Client: My target is a bacterial mRNA interferase: MTVGKPFRGVVVEVGFDPVVGHEQGKSRPCIVVQNDIGNRFSSTTIVVPLTDASHIKKPFPVYVLIRKGDGGLKKDSYALCDQVRVVDQQRFRGVYGTLAPANMSAVDQALRVSLGL

My starting nanobody is: QVQLQESGGGLVQAGGSLRLSCAASGRTFLINAMGWFRQAPGKEREFVAAIFWVTGDTYDADSVKGRFAISRDNAKNTVYLQMNSLKPEDTAVYYCAARWLGPNLRSAEEYDYWGQGTQVTVSS

This is the structural model for those sequences.
Amino acid sequence: MTVGKPFRGVVVEVGFDPVVGHEQGKSRPCIVVQNDIGNRFSSTTIVVPLTDASHIKKPFPVYVLIRKGDGGLKKDSYALCDQVRVVDQQRFRGVYGTLAPANMSAVDQALRVSLGL
Amino acid sequence: QVQLQESGGGLVQAGGSLRLSCAASGRTFLINAMGWFRQAPGKEREFVAAIFWVTGDTYDADSVKGRFAISRDNAKNTVYLQMNSLKPEDTAVYYCAARWLGPNLRSAEEYDYWGQGTQVTVSS
């Protein structure tokens, strides 16, 4: 593991879109899902966003429940594996932690379903 | 990749207060936590306080609990250590540190980036 380089399974805060006026930039936790060769040598990575599980009444089968504490998360969250996104690493606003292997395996399976692989 | 610059140290009377600042620059978007450590002459570096960068959760050493408070200003990439009710035994060089990842916030070995240190001297 290279210090200060994202790796597959790390949970990061990612900022989206410039703010207007006095507002703080909007951000949310995301799981890095890009392979580690790409993570090492590119300025961009691929992420899956996480959302507060309490906001989801009927989760899709490809939403993976990540319990509070795993990956450094403060609340139960769904990984929205159908919302894969490329982000520049400079959009990172800090690191939460690393997702447990079992949860990362569940994310892997949900990604295969989402992408038809 | 991350540069840390401490400021705010100096000489203060027992019972007094100081506020230390640590400005971070460089690839600061990759920080998991920041902390303060201190080292008195002839002693090992001692954990003082730490803050998780994203969540704001804080941890204090028992020796400073209730007297010192760590805080952050993410917009300025700056961490503060408010030191109140200072005692002569708080005299030390105070170091700011930042880490990428690790399980133990209290362990100096888990911090990847260090400042140069700032002297705090508390007189009787």

Where do they meet?

Consultant: The site joins the target's N-terminal stretch, including V3 and F7, to its segment from Q89 to T98, with E13 and K74 alongside. All three nanobody CDR loops take part. Numbering is sequential along each chain, with no antibody scheme. Every structure and binding outcome here is computed rather than measured.

Client: Call the best design so far the template. In CDR1, F29 rests against target Q89 and F92 and shares a backbone hydrogen bond with G94. Where does F29I stand relative to the template?

Consultant: Far behind in predicted binding, with no reliable pose. Isoleucine may fit this surface less well than the flat ring, though the contacts don't settle the cause.

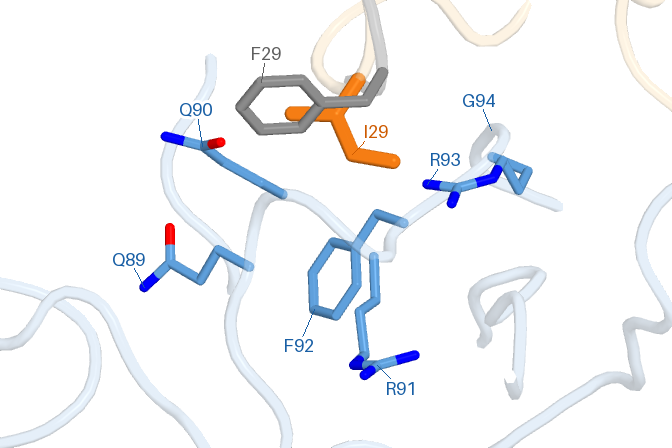
F29I overlaid on the template pose near target Q89, F92 and G94, with the old side chain gray, the new one orange and target residues blue. Each close-up shows one of several predicted models, with close polar atoms joined by dashes; a bond that most other predictions lack is treated as absent in the text.

Client: Take F29N with W100F and P103K in CDR3. W100 covers target V3 through F7 and V95, while P103 has no lasting contact. Would swapping to this mutant improve our hit?

Consultant: Yes, a large predicted improvement, and it becomes the template. N29 keeps the F92 and G94 contacts and hydrogen-bonds to the target's Q89 backbone. F100 meets target M1, V3, F7 and V95, while K103 finds no steady partner. Binder L30 and N32 also gain packing against V95. The new bond and smaller ring may seat the loops better, but no single substitution can take the credit.

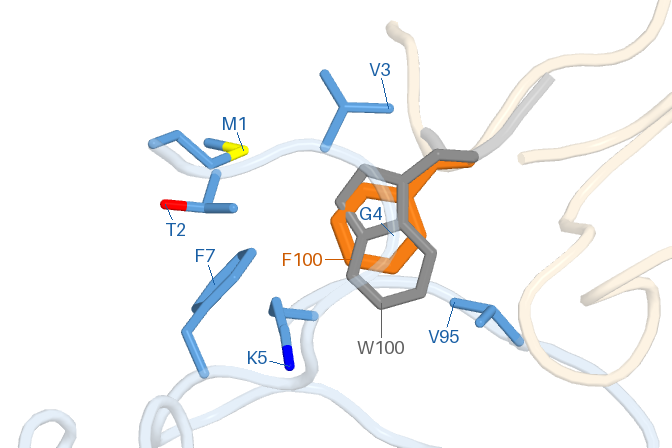
W100F among target M1, V3, F7 and V95.

Client: Y113 in CDR3 now touches target V3. Would Y113F likely compromise the hold?

Consultant: Yes, the predicted hold weakens, so Y113 stays. Phenylalanine still touches V3, so the contacts don't explain why losing the hydroxyl matters.

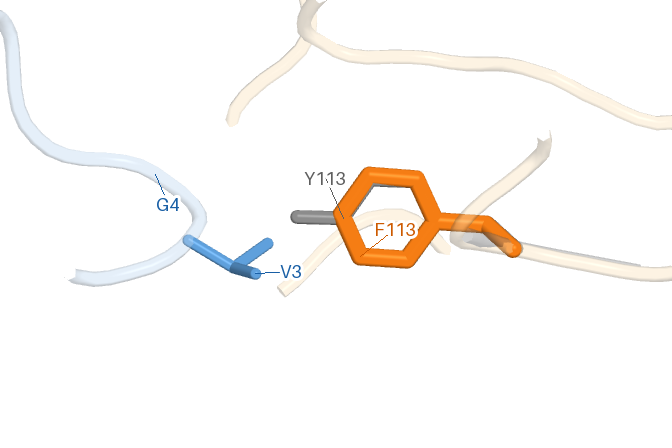
Y113F beside target V3 and G4.

Client: R27 in CDR1 hydrogen-bonds to the target's G4 backbone but lies near the similarly charged K5. Binder F100 and Y113 share target V3. Is R27P with F100Y and Y113W a gain-of-affinity combination?

Consultant: No, predicted affinity falls sharply, and no dependable pose emerges. Proline might distort CDR1, or the larger rings might crowd the target's N-terminus, but their effects can't be separated.

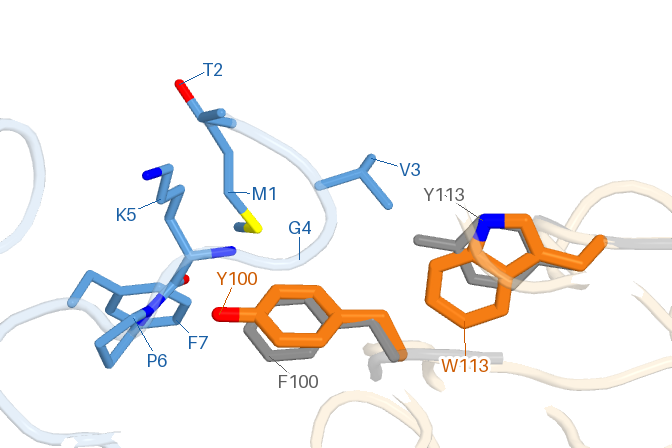
F100Y and Y113W overlaid on the template pose near target M1, V3 and F7.

Client: T55 in CDR2 lies against target K74 and Y96. Assume T55L is introduced. Is binding predicted to drop?

Consultant: Yes, it's predicted to drop steeply, leaving the binder's placement uncertain. This spot probably suits a small, partly polar side chain better than a larger hydrocarbon.

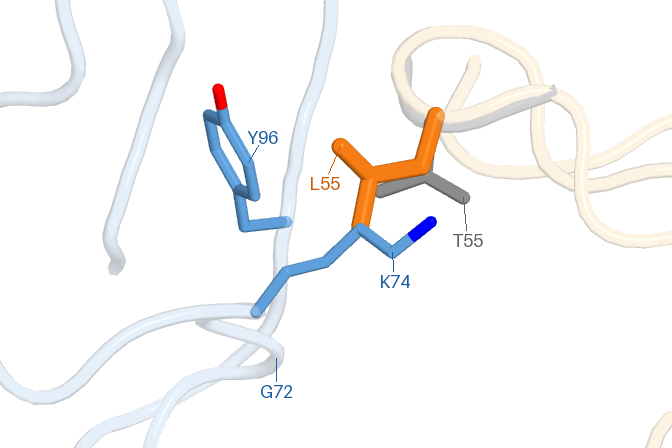
T55L overlaid on the template pose near target G72, K74 and Y96.

Client: Binder N29 bonds to the target's Q89 backbone and contacts F92 and G94. Is the N29V mutant worse at binding than the template?

Consultant: No, it is predicted to be about equivalent, and N29 stays. Valine loses the Q89 bond but keeps the other contacts, suggesting that bond is dispensable. Why valine is tolerated when isoleucine fares so poorly is unclear, though their templates differ.

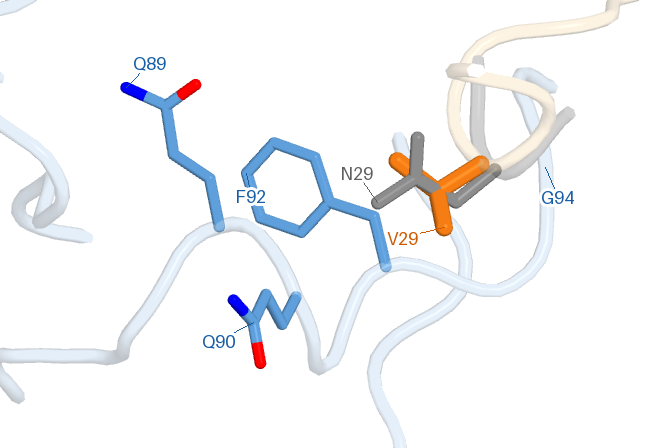
N29V beside target Q89, F92 and G94.

Client: L30 in CDR1 nestles among target G4, K5, F92 and V95. Where does L30K stand against the template?

Consultant: Far behind, by prediction, without a trustworthy pose. The likely cost is placing a positive charge in a largely nonpolar patch next to target K5.

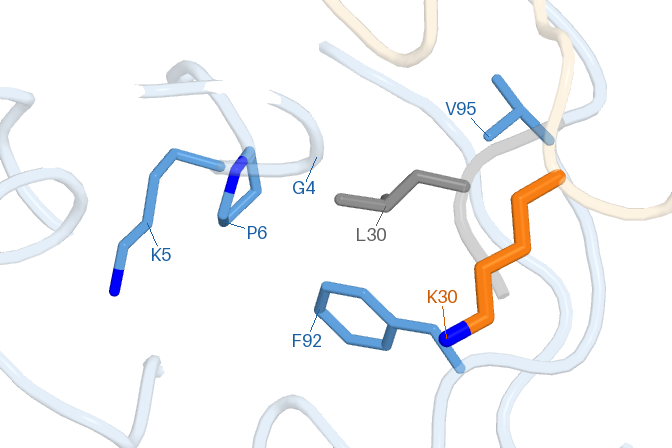
L30K among target G4, K5, F92 and V95.

Client: In CDR1, I31 pairs with target V95 backbone to backbone, and N32 hydrogen-bonds to the V95 and Y96 backbone. L101 in CDR3 touches target F7, V95 and G97. Would adopting I31V, N32D and L101I improve our hit?

Consultant: No, it's a major predicted setback, with no convincing pose. Aspartate lacks asparagine's hydrogen-bond donor, which could matter against the target backbone, but either of the other substitutions could also be responsible.

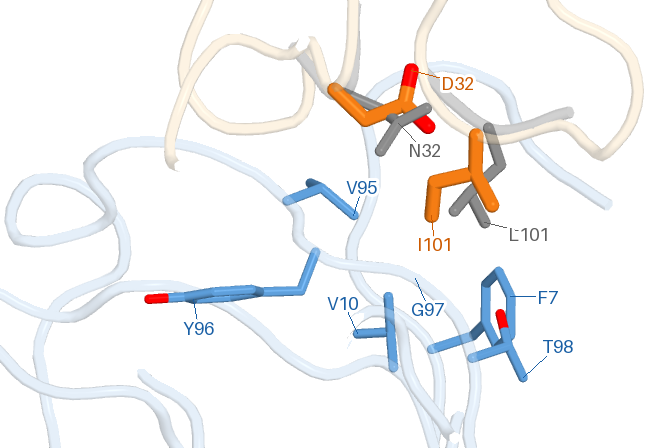
L101I and N32D overlaid on the template pose near target F7, V95, Y96 and G97.

Client: V54 in CDR2 sits against target E13, G94 and Y96. Would V54T likely compromise the hold?

Consultant: Yes, severely in the predictions, which give no settled pose. Threonine has nearly valine's shape, so the likely penalty is burying a hydroxyl in place of a methyl.

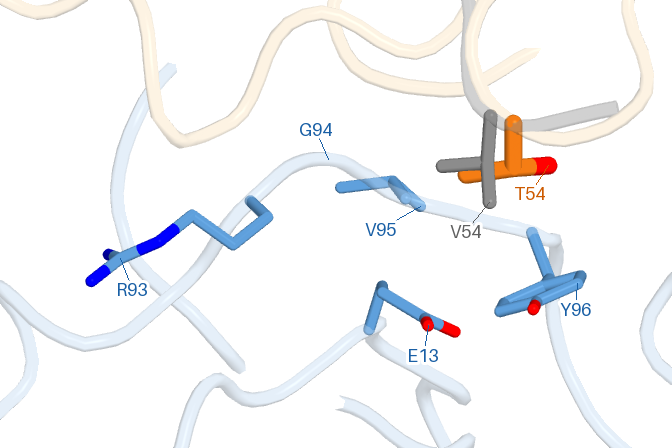
V54T overlaid on the template pose near target E13, G94 and Y96.

Client: Back to binder L30, between the target's N-terminal stretch and its F92 and V95. Is L30I a gain-of-affinity substitution?

Consultant: No, predicted affinity is essentially unchanged, so leucine stays. I30 touches only target G4, which binder F100 now reaches too. Staying hydrophobic may matter more here than keeping each contact.

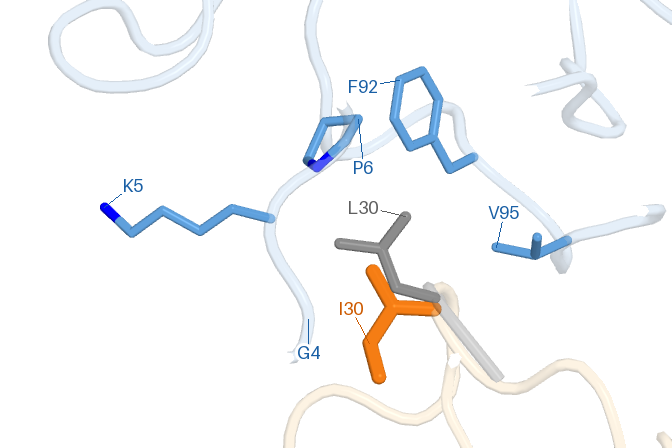
L30I near target G4, K5, F92 and V95.

Client: D112 in CDR3 leans on target V3. Assuming D112I is introduced, is binding predicted to drop?

Consultant: Yes, a large drop is predicted, and the pose becomes unreliable. The V3 contact doesn't explain that. Aspartate may support the loop's shape or favor its exposure to water.

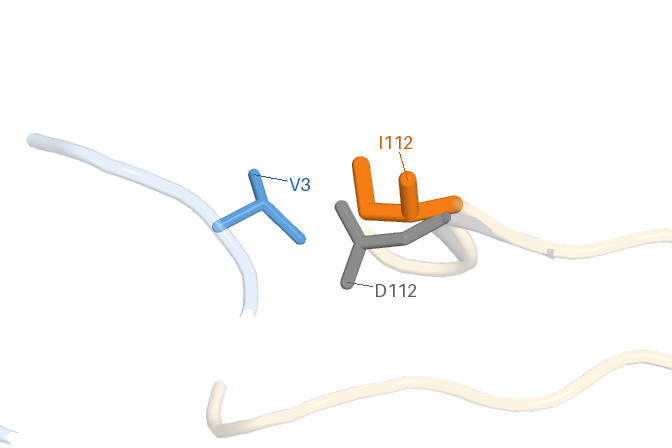
D112I overlaid on the template pose beside target V3.

Client: Consider R27Q, L30N and V54I together. Binder R27 and L30 both contact target G4, and V54 meets E13, G94 and Y96. Is this mutant worse at binding than the template?

Consultant: Yes, it is predicted to be much worse, with no credible pose. A polar residue at 30 or extra bulk at 54 could be responsible, as could losing the arginine, since none is isolated here.

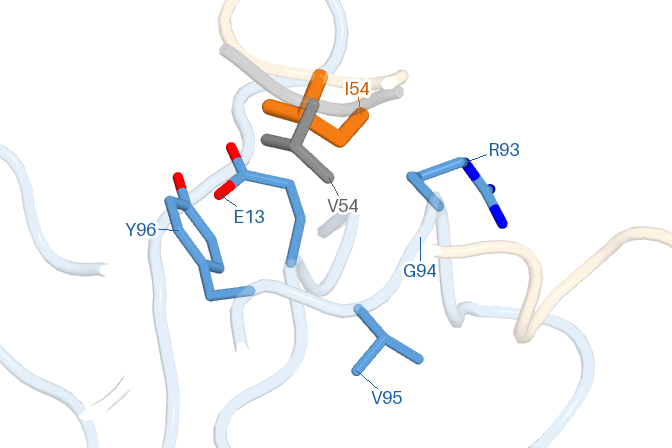
V54I overlaid on the template pose near target E13, G94 and Y96.

Client: Where does V54N alone stand, replacing that same valine against target E13 and Y96?

Consultant: Far behind the template in computed binding, and it can't be placed with confidence. Together with threonine, this suggests the position needs nonpolar packing despite the nearby glutamate.

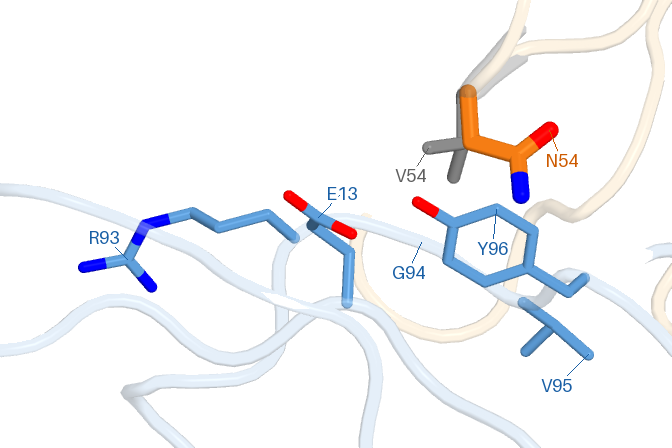
V54N overlaid on the template pose near target E13, G94 and Y96.

Client: Would swapping to L30M, replacing the leucine against target G4, K5, F92 and V95, improve our hit?

Consultant: Yes, a predicted improvement, and it becomes the template. M30 keeps G4, F92 and V95, loses K5 and reaches target P6 and V12, while binder F100 adds G4. The longer, flexible chain probably extends further into the patch while staying nonpolar.

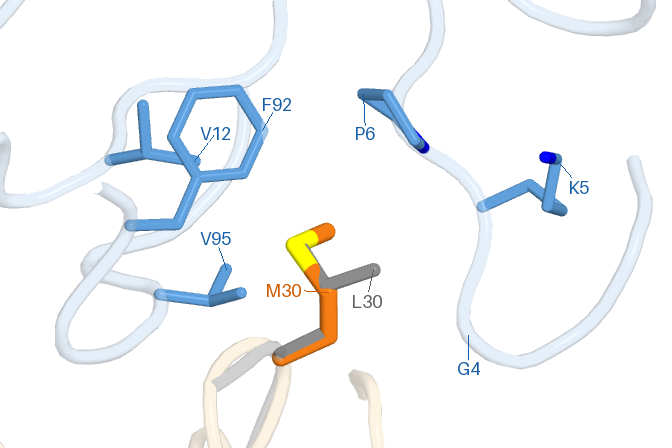
L30M among target G4, P6, V12, F92 and V95.

Client: Would T55W, at the threonine touching target K74 and Y96, likely compromise the hold?

Consultant: Yes, the modelled hold is far weaker, with no clear pose. As with leucine, the trouble may be added bulk or the lost hydroxyl.

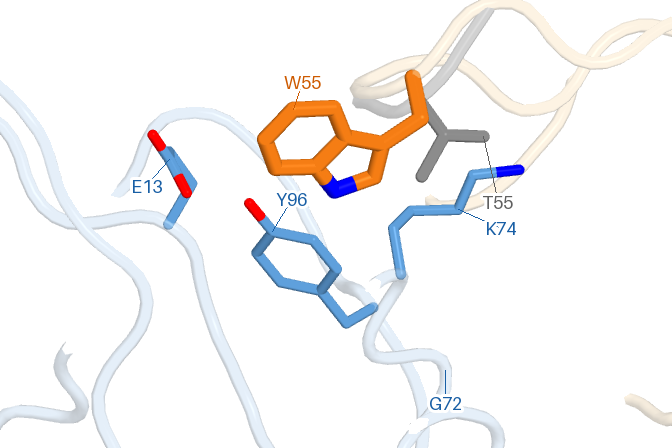
T55W overlaid on the template pose near target E13, K74 and Y96.

Client: Binder I31 contacts target V95 only through its backbone. Is I31M a gain-of-affinity substitution?

Consultant: Yes, predicted affinity improves, and this mutant becomes the template. M31 makes the same backbone bond and nothing more, so the contacts don't explain the gain. An unbranched side chain might let CDR1 settle more easily.

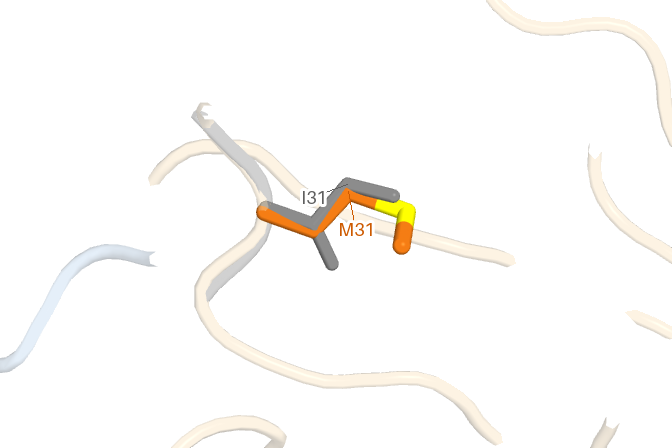
I31M, with no target residue close enough to be drawn.

Client: Binder M30 touches target G4, P6, V12, F92 and V95. Assume M30L is introduced now. Is binding predicted to drop?

Consultant: Yes, it's predicted to drop, so M30 stays. Leucine regains target K5 but loses P6 and V12, supporting the idea that methionine's reach helps.

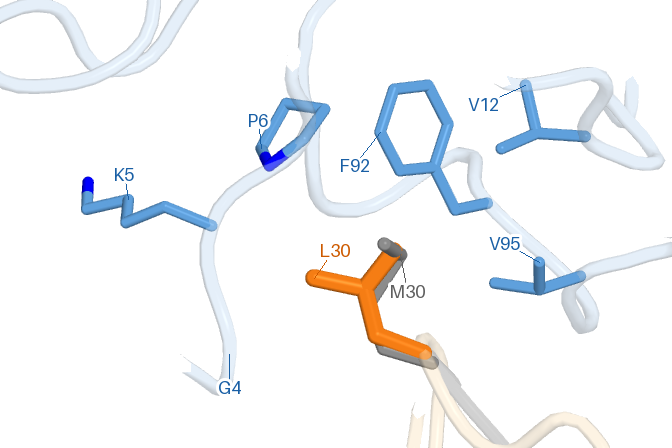
M30L among target K5, P6, V12, F92 and V95.

Client: Which design is best overall?

Consultant: The one carrying F29N, L30M, I31M, W100F and P103K, predicted to bind far better than the start: QVQLQESGGGLVQAGGSLRLSCAASGRTNMMNAMGWFRQAPGKEREFVAAIFWVTGDTYDADSVKGRFAISRDNAKNTVYLQMNSLKPEDTAVYYCAARFLGKNLRSAEEYDYWGQGTQVTVSS

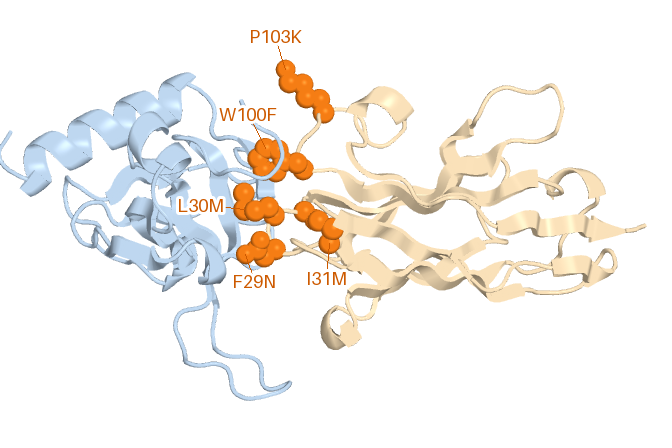
The whole final complex, with the target pale blue, the binder pale orange and side chains that differ from the start as orange spheres.

Client: What does this target want from a binder?

Consultant: The predictions favor a CDR1 that hydrogen-bonds along the target backbone from G94 to Y96, through binder positions 29, 31 and 32. Asparagine or valine serves at 29, methionine is preferred at 31, and N32 is retained. Position 30 needs a hydrophobic side chain, with methionine the best of those tried.

In CDR2, they favor nonpolar V54 and small T55 against target Y96. Binder D57 forms a salt bridge with target K74, though its contribution is untested. In CDR3, F100 and L101 cover the hydrophobic surface around target F7 and V95, while D112 and Y113 meet target V3.

The predictions argue against lysine at 30, polar residues at 54, bulk at 55, isoleucine at 112 and removing the hydroxyl at 113.